# A helical minibinder against bacterial phosphoribosylglycinamide formyltransferase

The target is bacterial phosphoribosylglycinamide formyltransferase.

Target sequence: MTVLVERVRALALALPEATERVSHGTAAWFIGRAPQFASFDDHHHGADHVAVWLAAPPGRQADLVAQDPARFFAPPYVGGRGWLGVRLDADTDWDEVADLMADAWQTVARPAQRRRADPS

Starting binder: MSEEEELERLEEEANRQIASLERKLEEVRRRRDAGSAAGRREEENLEIQIEYFYDVLFRIREAEAEYYAAND

A model of the two together, with the target as the first chain:
Amino acid sequence: MTVLVERVRALALALPEATERVSHGTAAWFIGRAPQFASFDDHHHGADHVAVWLAAPPGRQADLVAQDPARFFAPPYVGGRGWLGVRLDADTDWDEVADLMADAWQTVARPAQRRRADPS
Amino acid sequence: MSEEEELERLEEEANRQIASLERKLEEVRRRRDAGSAAGRREEENLEIQIEYFYDVLFRIREAEAEYYAAND
């Protein structure tokens, strides 16, 4: 659990302007002050449940859950907004998580934030 | 109080409400009667309240993003 949150934190904070703050007892990640693109979850389904909840573009949650419901799920409370749950464990594909996290960042980023992140 | 400070205060309050309700939900789930009809109903009521405050929190965070966009 501690190792998993550190892996997620490292991926989240590598993204442009990413910041962390605690949101109701767990780590959450934002672009600057707003918006939020990710949060960590280790308390909704007992000790064996560790996940990251990610913003996602329309349709992505449904597609990934259909492809692999063992790894992907609609998280409680925010799943209705299209957020994606990604279960984390010792076998997690961290390159995939990094890609999904970058997609989350891109999904919520404001135009100026996207422009600042693109050096072109 | 500035608009930015007011939005931060509202976000903090929503977070406190969610944290309090999640502690209550954990307590309900630990009780001997957690699987009973009454226990499941109490659990469902708490989850509805938590969902409400998640919606409030998202609205506040949308307002924060709009506030900062005005200065982009």
């Amino acid at each position: 659990m501690t190792v998993l949150v550190e892996r997620v934190r490292a991926l989240a904070l590598a993204l442009p302007e990413a910041t962390e703050r605690v949101s109701h007892g767990t780590a959450a990640w934002f672009i600057g002050r707003a918006p939020q693109f990710a949060s960590f979850d280790d308390h909704h389904h007992g000790a064996d449940h560790v996940a990251v909840w990610l913003a996602a573009p329309p349709g992505r949650q449904a597609d990934l859950v259909a492809q692999d419901p063992a790894r992907f799920f609609a998280p409680p409370y925010v799943g209705g907004r299209g957020w994606l749950g990604v279960r984390l464990d010792a076998d997690t594909d961290w390159d995939e998580v990094a890609d999904l996290m970058a997609d989350a960042w891109q999904t919520v980023a404001r135009p100026a934030q996207r422009r600042r992140a693109d050096p072109s | 109080m500035s608009e930015e400070e007011e939005l931060e205060r509202l976000e903090e309050e929503a977070n406190r409400q969610i944290a309090s309700l999640e502690r209550k939900l954990e307590e309900v789930r630990r009780r001997r009667d957690a699987g009973s009809a009454a226990g499941r109903r109490e659990e469902e009521n708490l989850e509805i309240q938590i969902e409400y405050f998640y919606d409030v929190l998202f609205r506040i965070r949308e307002a924060e993003a709009e506030y900062y966009a005005a200065n982009d």

Every structure and outcome here is a computational prediction, and none has been checked by experiment.

## Along the two helices

The first mutant carries I18→L, E47→W, A65→W and D72→W, and predicted affinity decreases sharply. In the starting binder, I18 on helix 1 rests on target H24, E47 and A65 on helix 2 only graze the surface, and terminal D72 pairs with target R110. The model cannot place the mutant reliably. Three tryptophans may be too bulky, but no single change can be blamed.

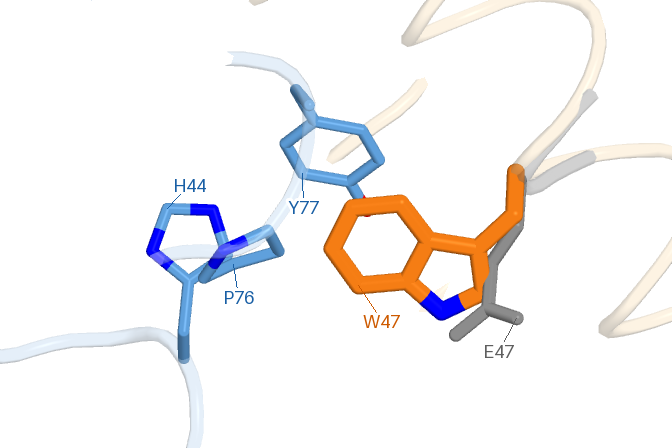
E47→W overlaid on the earlier pose near target H44, P76 and Y77, with the old side chain gray, the new one orange and target residues blue. Throughout, dashed lines are the polar contacts of just the one model drawn; some don't hold up in repeat predictions, and the text doesn't count them.

E8→L, I50→L, E64→S and A65→L together give a predicted loss. Binder L8 trades a salt bridge to target R33 for packing, and L50 still lies on target Y77, while S64 and L65 make no lasting contact. The binder shifts, and target R21 loses its salt bridges to both positions 11 and 64. Weaker charge pairing or crowding at 65 could be responsible.

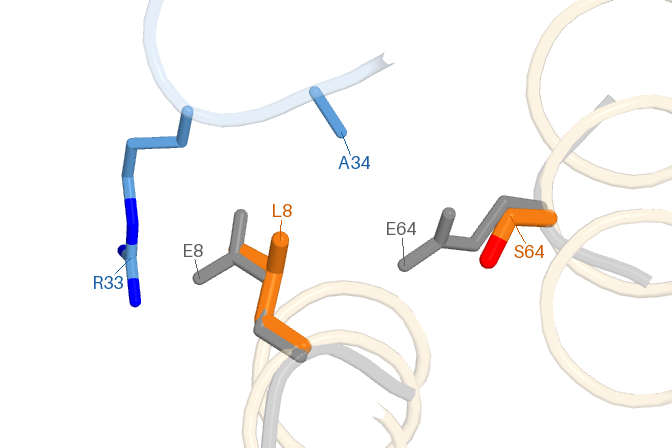
E8→L and E64→S near target R33 and A34, with the old binder overlaid on the new pose.

The combination of E8→D, E11→P, E22→Q and R61→D is predicted to be very harmful. Binder D8 and Q22 keep polar contacts, but P11 gives up the salt bridge to target R21 and probably strains helix 1, since proline lacks a backbone amide hydrogen. Binder R61 reaches from helix 2 to hydrogen-bond with target S23 and Q36 and lie against F30. The shorter aspartate meets only target P35 and the Q36 backbone.

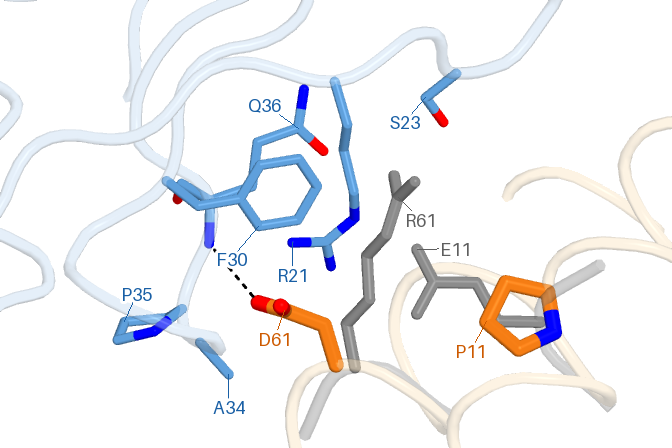
R61→D and E11→P among target R21, S23, F30, P35 and Q36.

With E6→T, E22→L and A69→E, predicted affinity is essentially unchanged. Binder position 6 lies outside the interface. L22 forfeits hydrogen bonds to target H43 and H44, while E69 gains a salt bridge to target R110 as binder D72 loses its own. One acid seems simply to replace another, and the starting design remains the current lead.

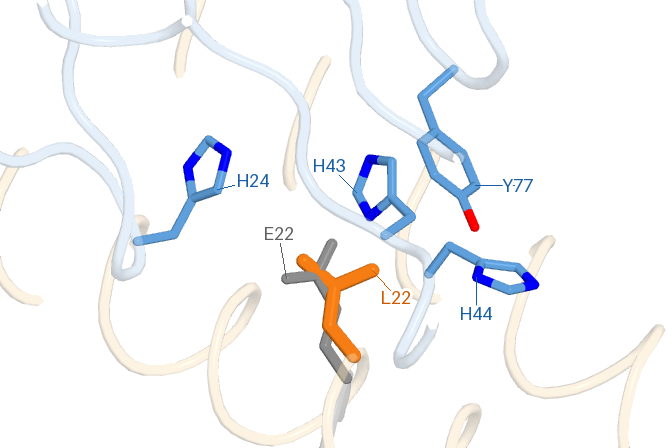
E22→L beside target H24, H43, H44 and Y77.

## The aromatic middle of helix 2

F58→W, E64→M, Y68→D and A69→Q are predicted to be harmless, though no improvement. Binder W58 keeps the phenylalanine's contacts with target R81 and W83 but not V78. M64 leaves target R21 to pack against R33, and D68 meets that same arginine with a salt bridge in place of packing. Target R33 appears to accept either a nonpolar neighbor or an opposite charge.

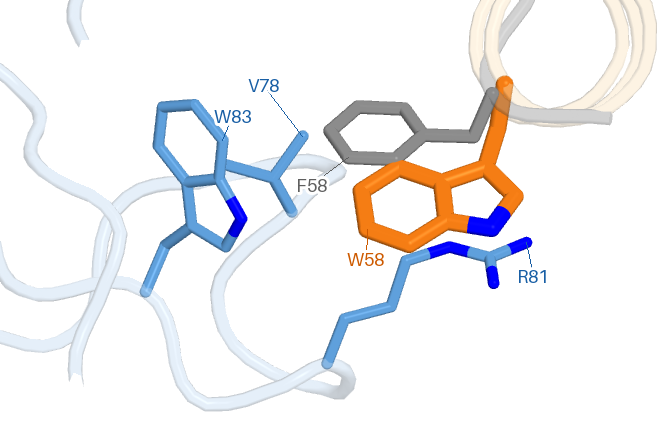
F58→W against target V78, R81 and W83.

The mutant with E22→L, Y54→M and D72→A is inferior by the score. Binder Y54 hydrogen-bonds to target H24 and nestles among H24, W53, Y77 and V78; methionine retains only the packing on H24 and Y77. A72 also lets go of target R110 and A112. Because L22 and the loss of those terminal contacts have already been tolerated, the missing ring is the likeliest cause.

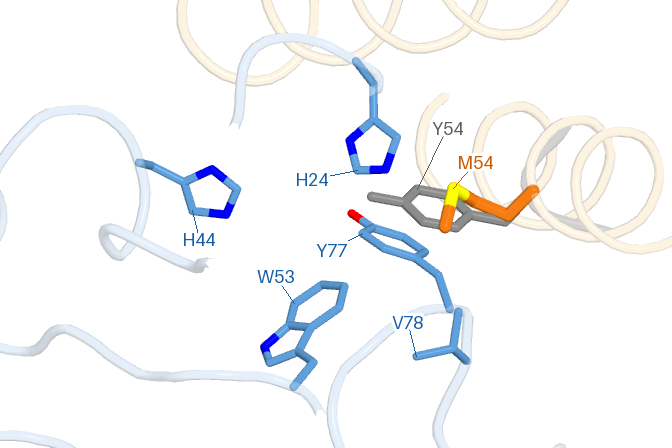
Y54→M among target H24, W53, Y77 and V78.

E47→V, Y54→L and F58→Q bring a large predicted loss. Binder E47 only brushes target Y77, but the rings at 54 and 58 cover a patch running from target H24 across V78 to W83. No dependable binding mode emerges, plausibly because leucine and glutamine cannot replace so much flat, nonpolar surface.

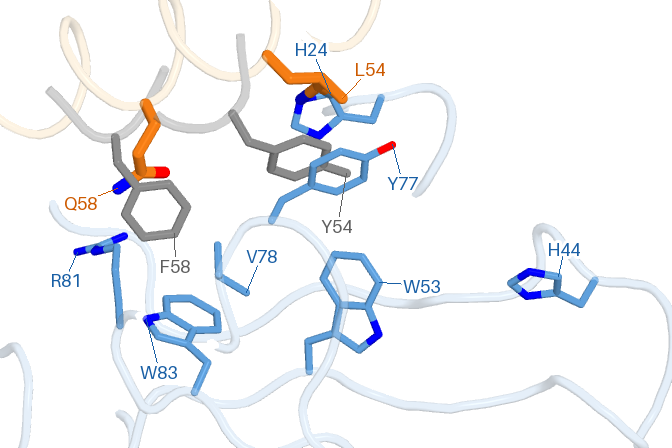
Y54→L and F58→Q with target H24, W53, Y77, V78, R81 and W83.

## The target's H24 loop and its neighbors

Next come N15→D, E26→D and A69→E, and predicted affinity increases greatly. On helix 1, D15 keeps the asparagine's hydrogen bond to target S23 and adds packing on H24 and a bond to its backbone. A carboxylate is well suited to accepting bonds from a hydroxyl and a backbone amide. Binder D26 makes no stable contact, while E69 settles on target R110, P111 and A112 and bonds to the A112 backbone. Binder A65 now sits against target A34, P35 and R110.

Since A69→E brought no gain in its earlier company, D15 is an attractive explanation, although it is not tested alone. All three changes go forward in what is now the current lead.

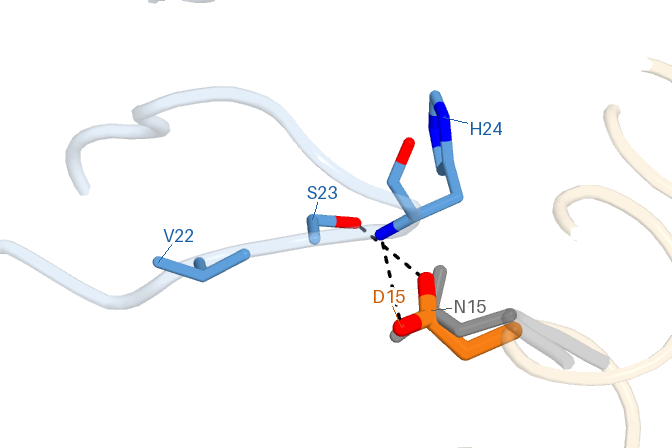
N15→D beside target V22, S23 and H24.

On this background, Y54→F, D55→N and E64→M make little predicted difference. Binder F54 loses the hydrogen bond to target H24 and the contact with W53, yet still packs on H24, Y77 and V78. N55 holds target R81 by a hydrogen bond instead of a salt bridge, and M64 leans on target R33. The tyrosine's hydroxyl looks dispensable, as does the packing of binder D15 on target H24, which also disappears.

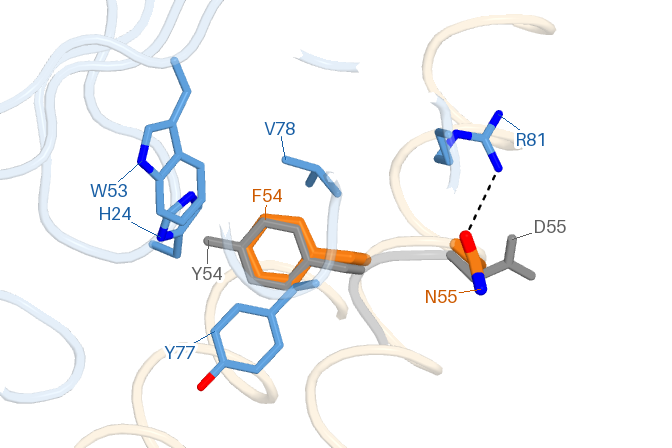
Y54→F and D55→N with target H24, W53, Y77, V78 and R81.

A mutant bearing D15→Y, E22→L, E51→L and Y54→Q is far less likely to bind, by the model. It replaces the small acid at target S23 and H24 with a large ring, alters binder 51 beside target Y77, and puts a flexible amide at the aromatic position 54. There is no trustworthy structure to inspect, but disturbing several partners of target H24 at once is a reasonable explanation.

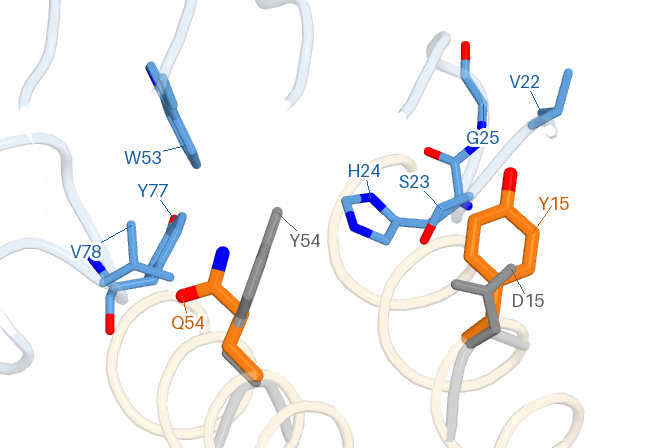
Y54→Q and D15→Y overlaid on the earlier pose, near target S23, H24, W53 and Y77.

E22→F, Y54→F and I60→V leave predicted affinity about where it is. Binder F22 exchanges a hydrogen bond to target H24 for packing on H24 and Y77, and F54 keeps all the tyrosine's packing partners. Position 60 stays clear of the target. The new ring at 22 finds somewhere to sit without any evident benefit.

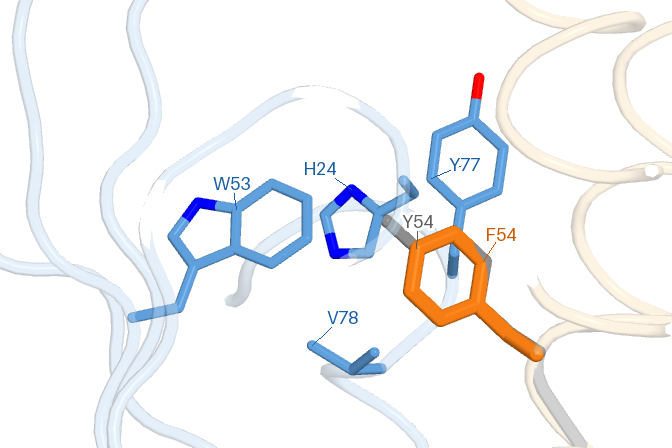
Y54→F surrounded by target H24, W53, Y77 and V78.

Combining E47→H, Y54→F and E64→M is neutral by the score. Binder H47 adds a hydrogen bond to target Y77 while preserving the packing there, F54 fills the tyrosine's place, and M64 rests on target R33. The added contacts yield no net advantage, so none of these changes is kept.

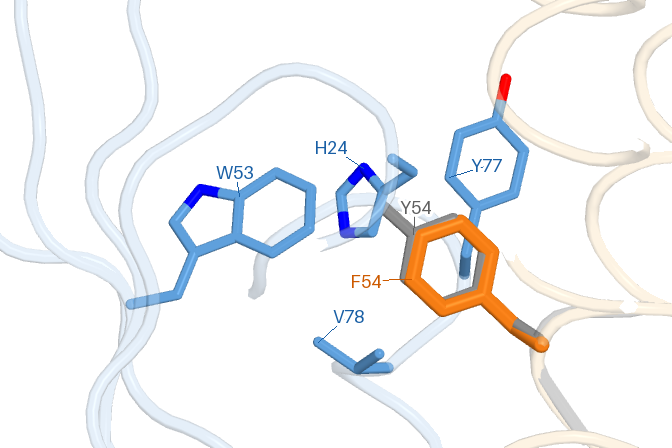
Target H24, W53, Y77 and V78 around the binder's Y54→F change.

## Helix 2 from target Y77 to P35

For E11→Y, E51→Y, D55→Y and A65→L, the predicted loss is severe, and the model finds no convincing placement. The changes remove the acids that pair with target R21 and R33 (binder E11) and with target R81 (binder D55). They also enlarge binder A65, whose methyl group fits against target A34, P35 and R110. Lost charge complementarity and crowding may both contribute.

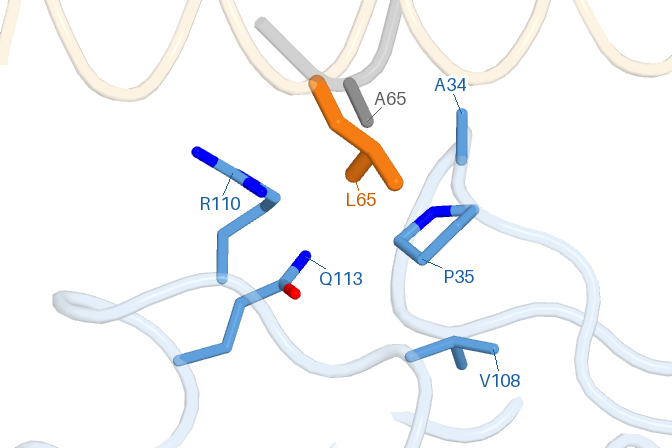
A65→L overlaid on the earlier pose, near target A34, P35, V108, R110 and Q113.

Predicted affinity decreases with E8→D, E51→D, Y54→H and E64→Q. The shortened acids keep their contacts with target R33 and Y77, and binder 64 remains marginal. Binder H54, however, loses target W53 and V78 and the hydrogen bond to H24, while binder F58 comes away from target V78 and W83. Histidine is aromatic, but it seems too small or too polar to serve as phenylalanine does.

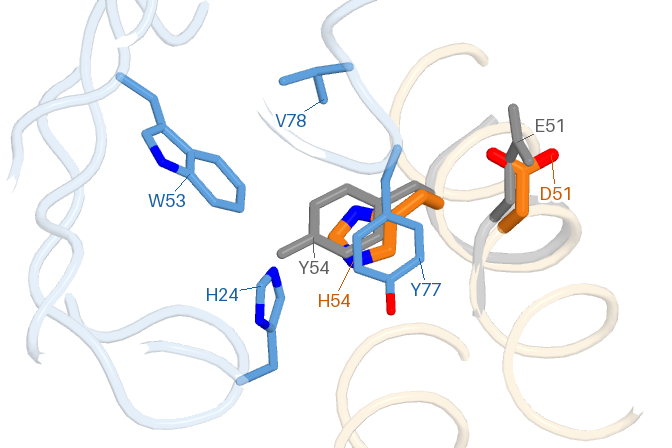
Y54→H and E51→D near target H24, W53, Y77 and V78.

D15→T, I18→Y, A19→Q and A65→Y produce a mutant that is far inferior by the score. The first three alter the face of helix 1 that cradles target H24, and the model no longer settles on a binding mode. As with tryptophan and leucine, tyrosine at binder 65 accompanies a loss. That suggests there is little room there, although other changes are present each time.

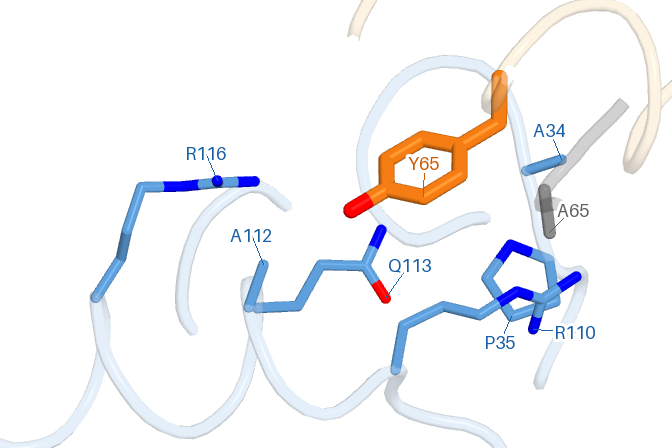
A65→Y near target A34, P35, R110, A112, Q113 and R116.

## The target's histidines and R110

E22→L, E47→H and Y54→F amount to neither a predicted gain nor a loss. Binder L22 lies against target H24 and H45 instead of hydrogen-bonding to H24, and H47 again bonds to target Y77. F54 holds target H24, Y77 and V78, though not W53. With a benzene ring at 54, these peripheral positions appear forgiving.

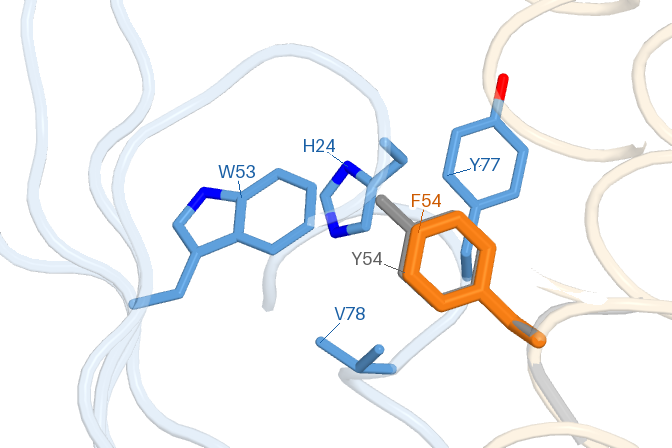
Y54→F shown with target H24, W53, Y77 and V78.

The set E8→L, A19→L, E47→H and E66→D is predicted to be helpful, and becomes the current lead. Binder L19 offers target H24 a larger nonpolar surface than alanine does. D66 forms a salt bridge with target R110, which the glutamate hardly touched. Unchanged binder E62 now engages that arginine too, and E22 regains its hydrogen bond to target H44.

Meanwhile, L8 surrenders the salt bridge to target R33, and H47 makes the bond to target Y77 already seen in neutral mutants. L19 and D66 are therefore the likelier contributors, but their effects cannot be separated.

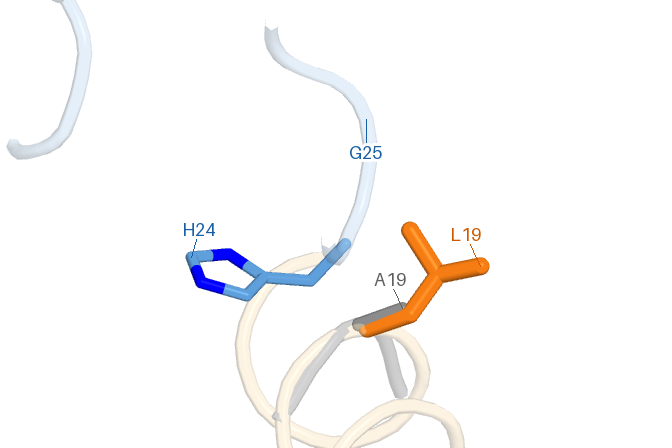
A19→L beside target H24 and G25.

With E22→L, Y54→F and E62→D, predicted affinity holds level. Binder L22 abandons hydrogen bonds to target H24, H44 and H45, while F54 preserves the aromatic packing. D62 keeps hold of target R110 and adds a salt bridge to R81. Either these effects offset each other or the bonds at 22 matter little, and the current lead stands.

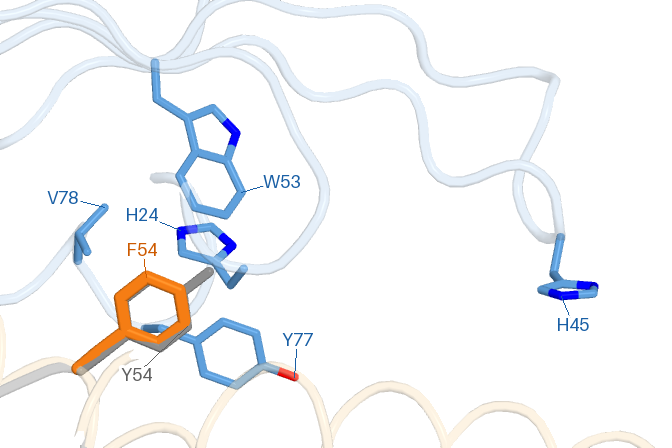
Y54→F with target H24, H45, W53, Y77 and V78.

## The whole interface

The best design carries E8→L, N15→D, A19→L, E26→D, E47→H, E66→D and A69→E. It is far superior to the start by the score, and its interface is predicted with confidence.

Final binder: MSEEEELLRLEEEADRQILSLERKLDEVRRRRDAGSAAGRREEENLHIQIEYFYDVLFRIREAEADYYEAND

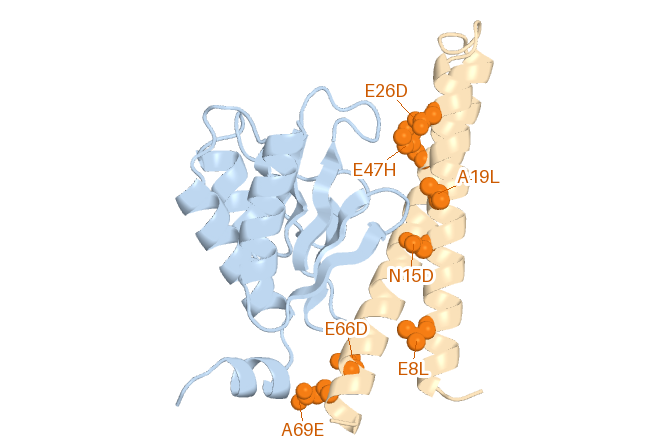
The final complex, with the target pale blue, the binder pale orange and side chains that differ from the start as orange spheres.

The predictions favor an aromatic center on helix 2. Binder 54 takes tyrosine or phenylalanine against target H24, W53, Y77 and V78, and binder 58 takes phenylalanine or tryptophan against target R81 and W83. On helix 1, they favor aspartate at 15 to bond with target S23 and the H24 backbone, with nonpolar I18 and L19 alongside that histidine.

Around this center, the favored design matches target arginines with acids: binder E11 meets R21, binder D55 meets R81, and binder E62 and D66 meet R110. Binder E69 bonds to the target's A112 backbone, and the long binder R61 reaches target S23, F30 and Q36. Binder positions 22 and 64 tolerate varied chemistry.

The predictions argue against enlarging binder A65, placing aliphatic or more polar residues at 54, crowding 15 and 18 with rings, and introducing proline at 11 or aspartate at 61. Since every mutant combines changes, these preferences are inferences, best supported by the recurring patterns at 54 and 65.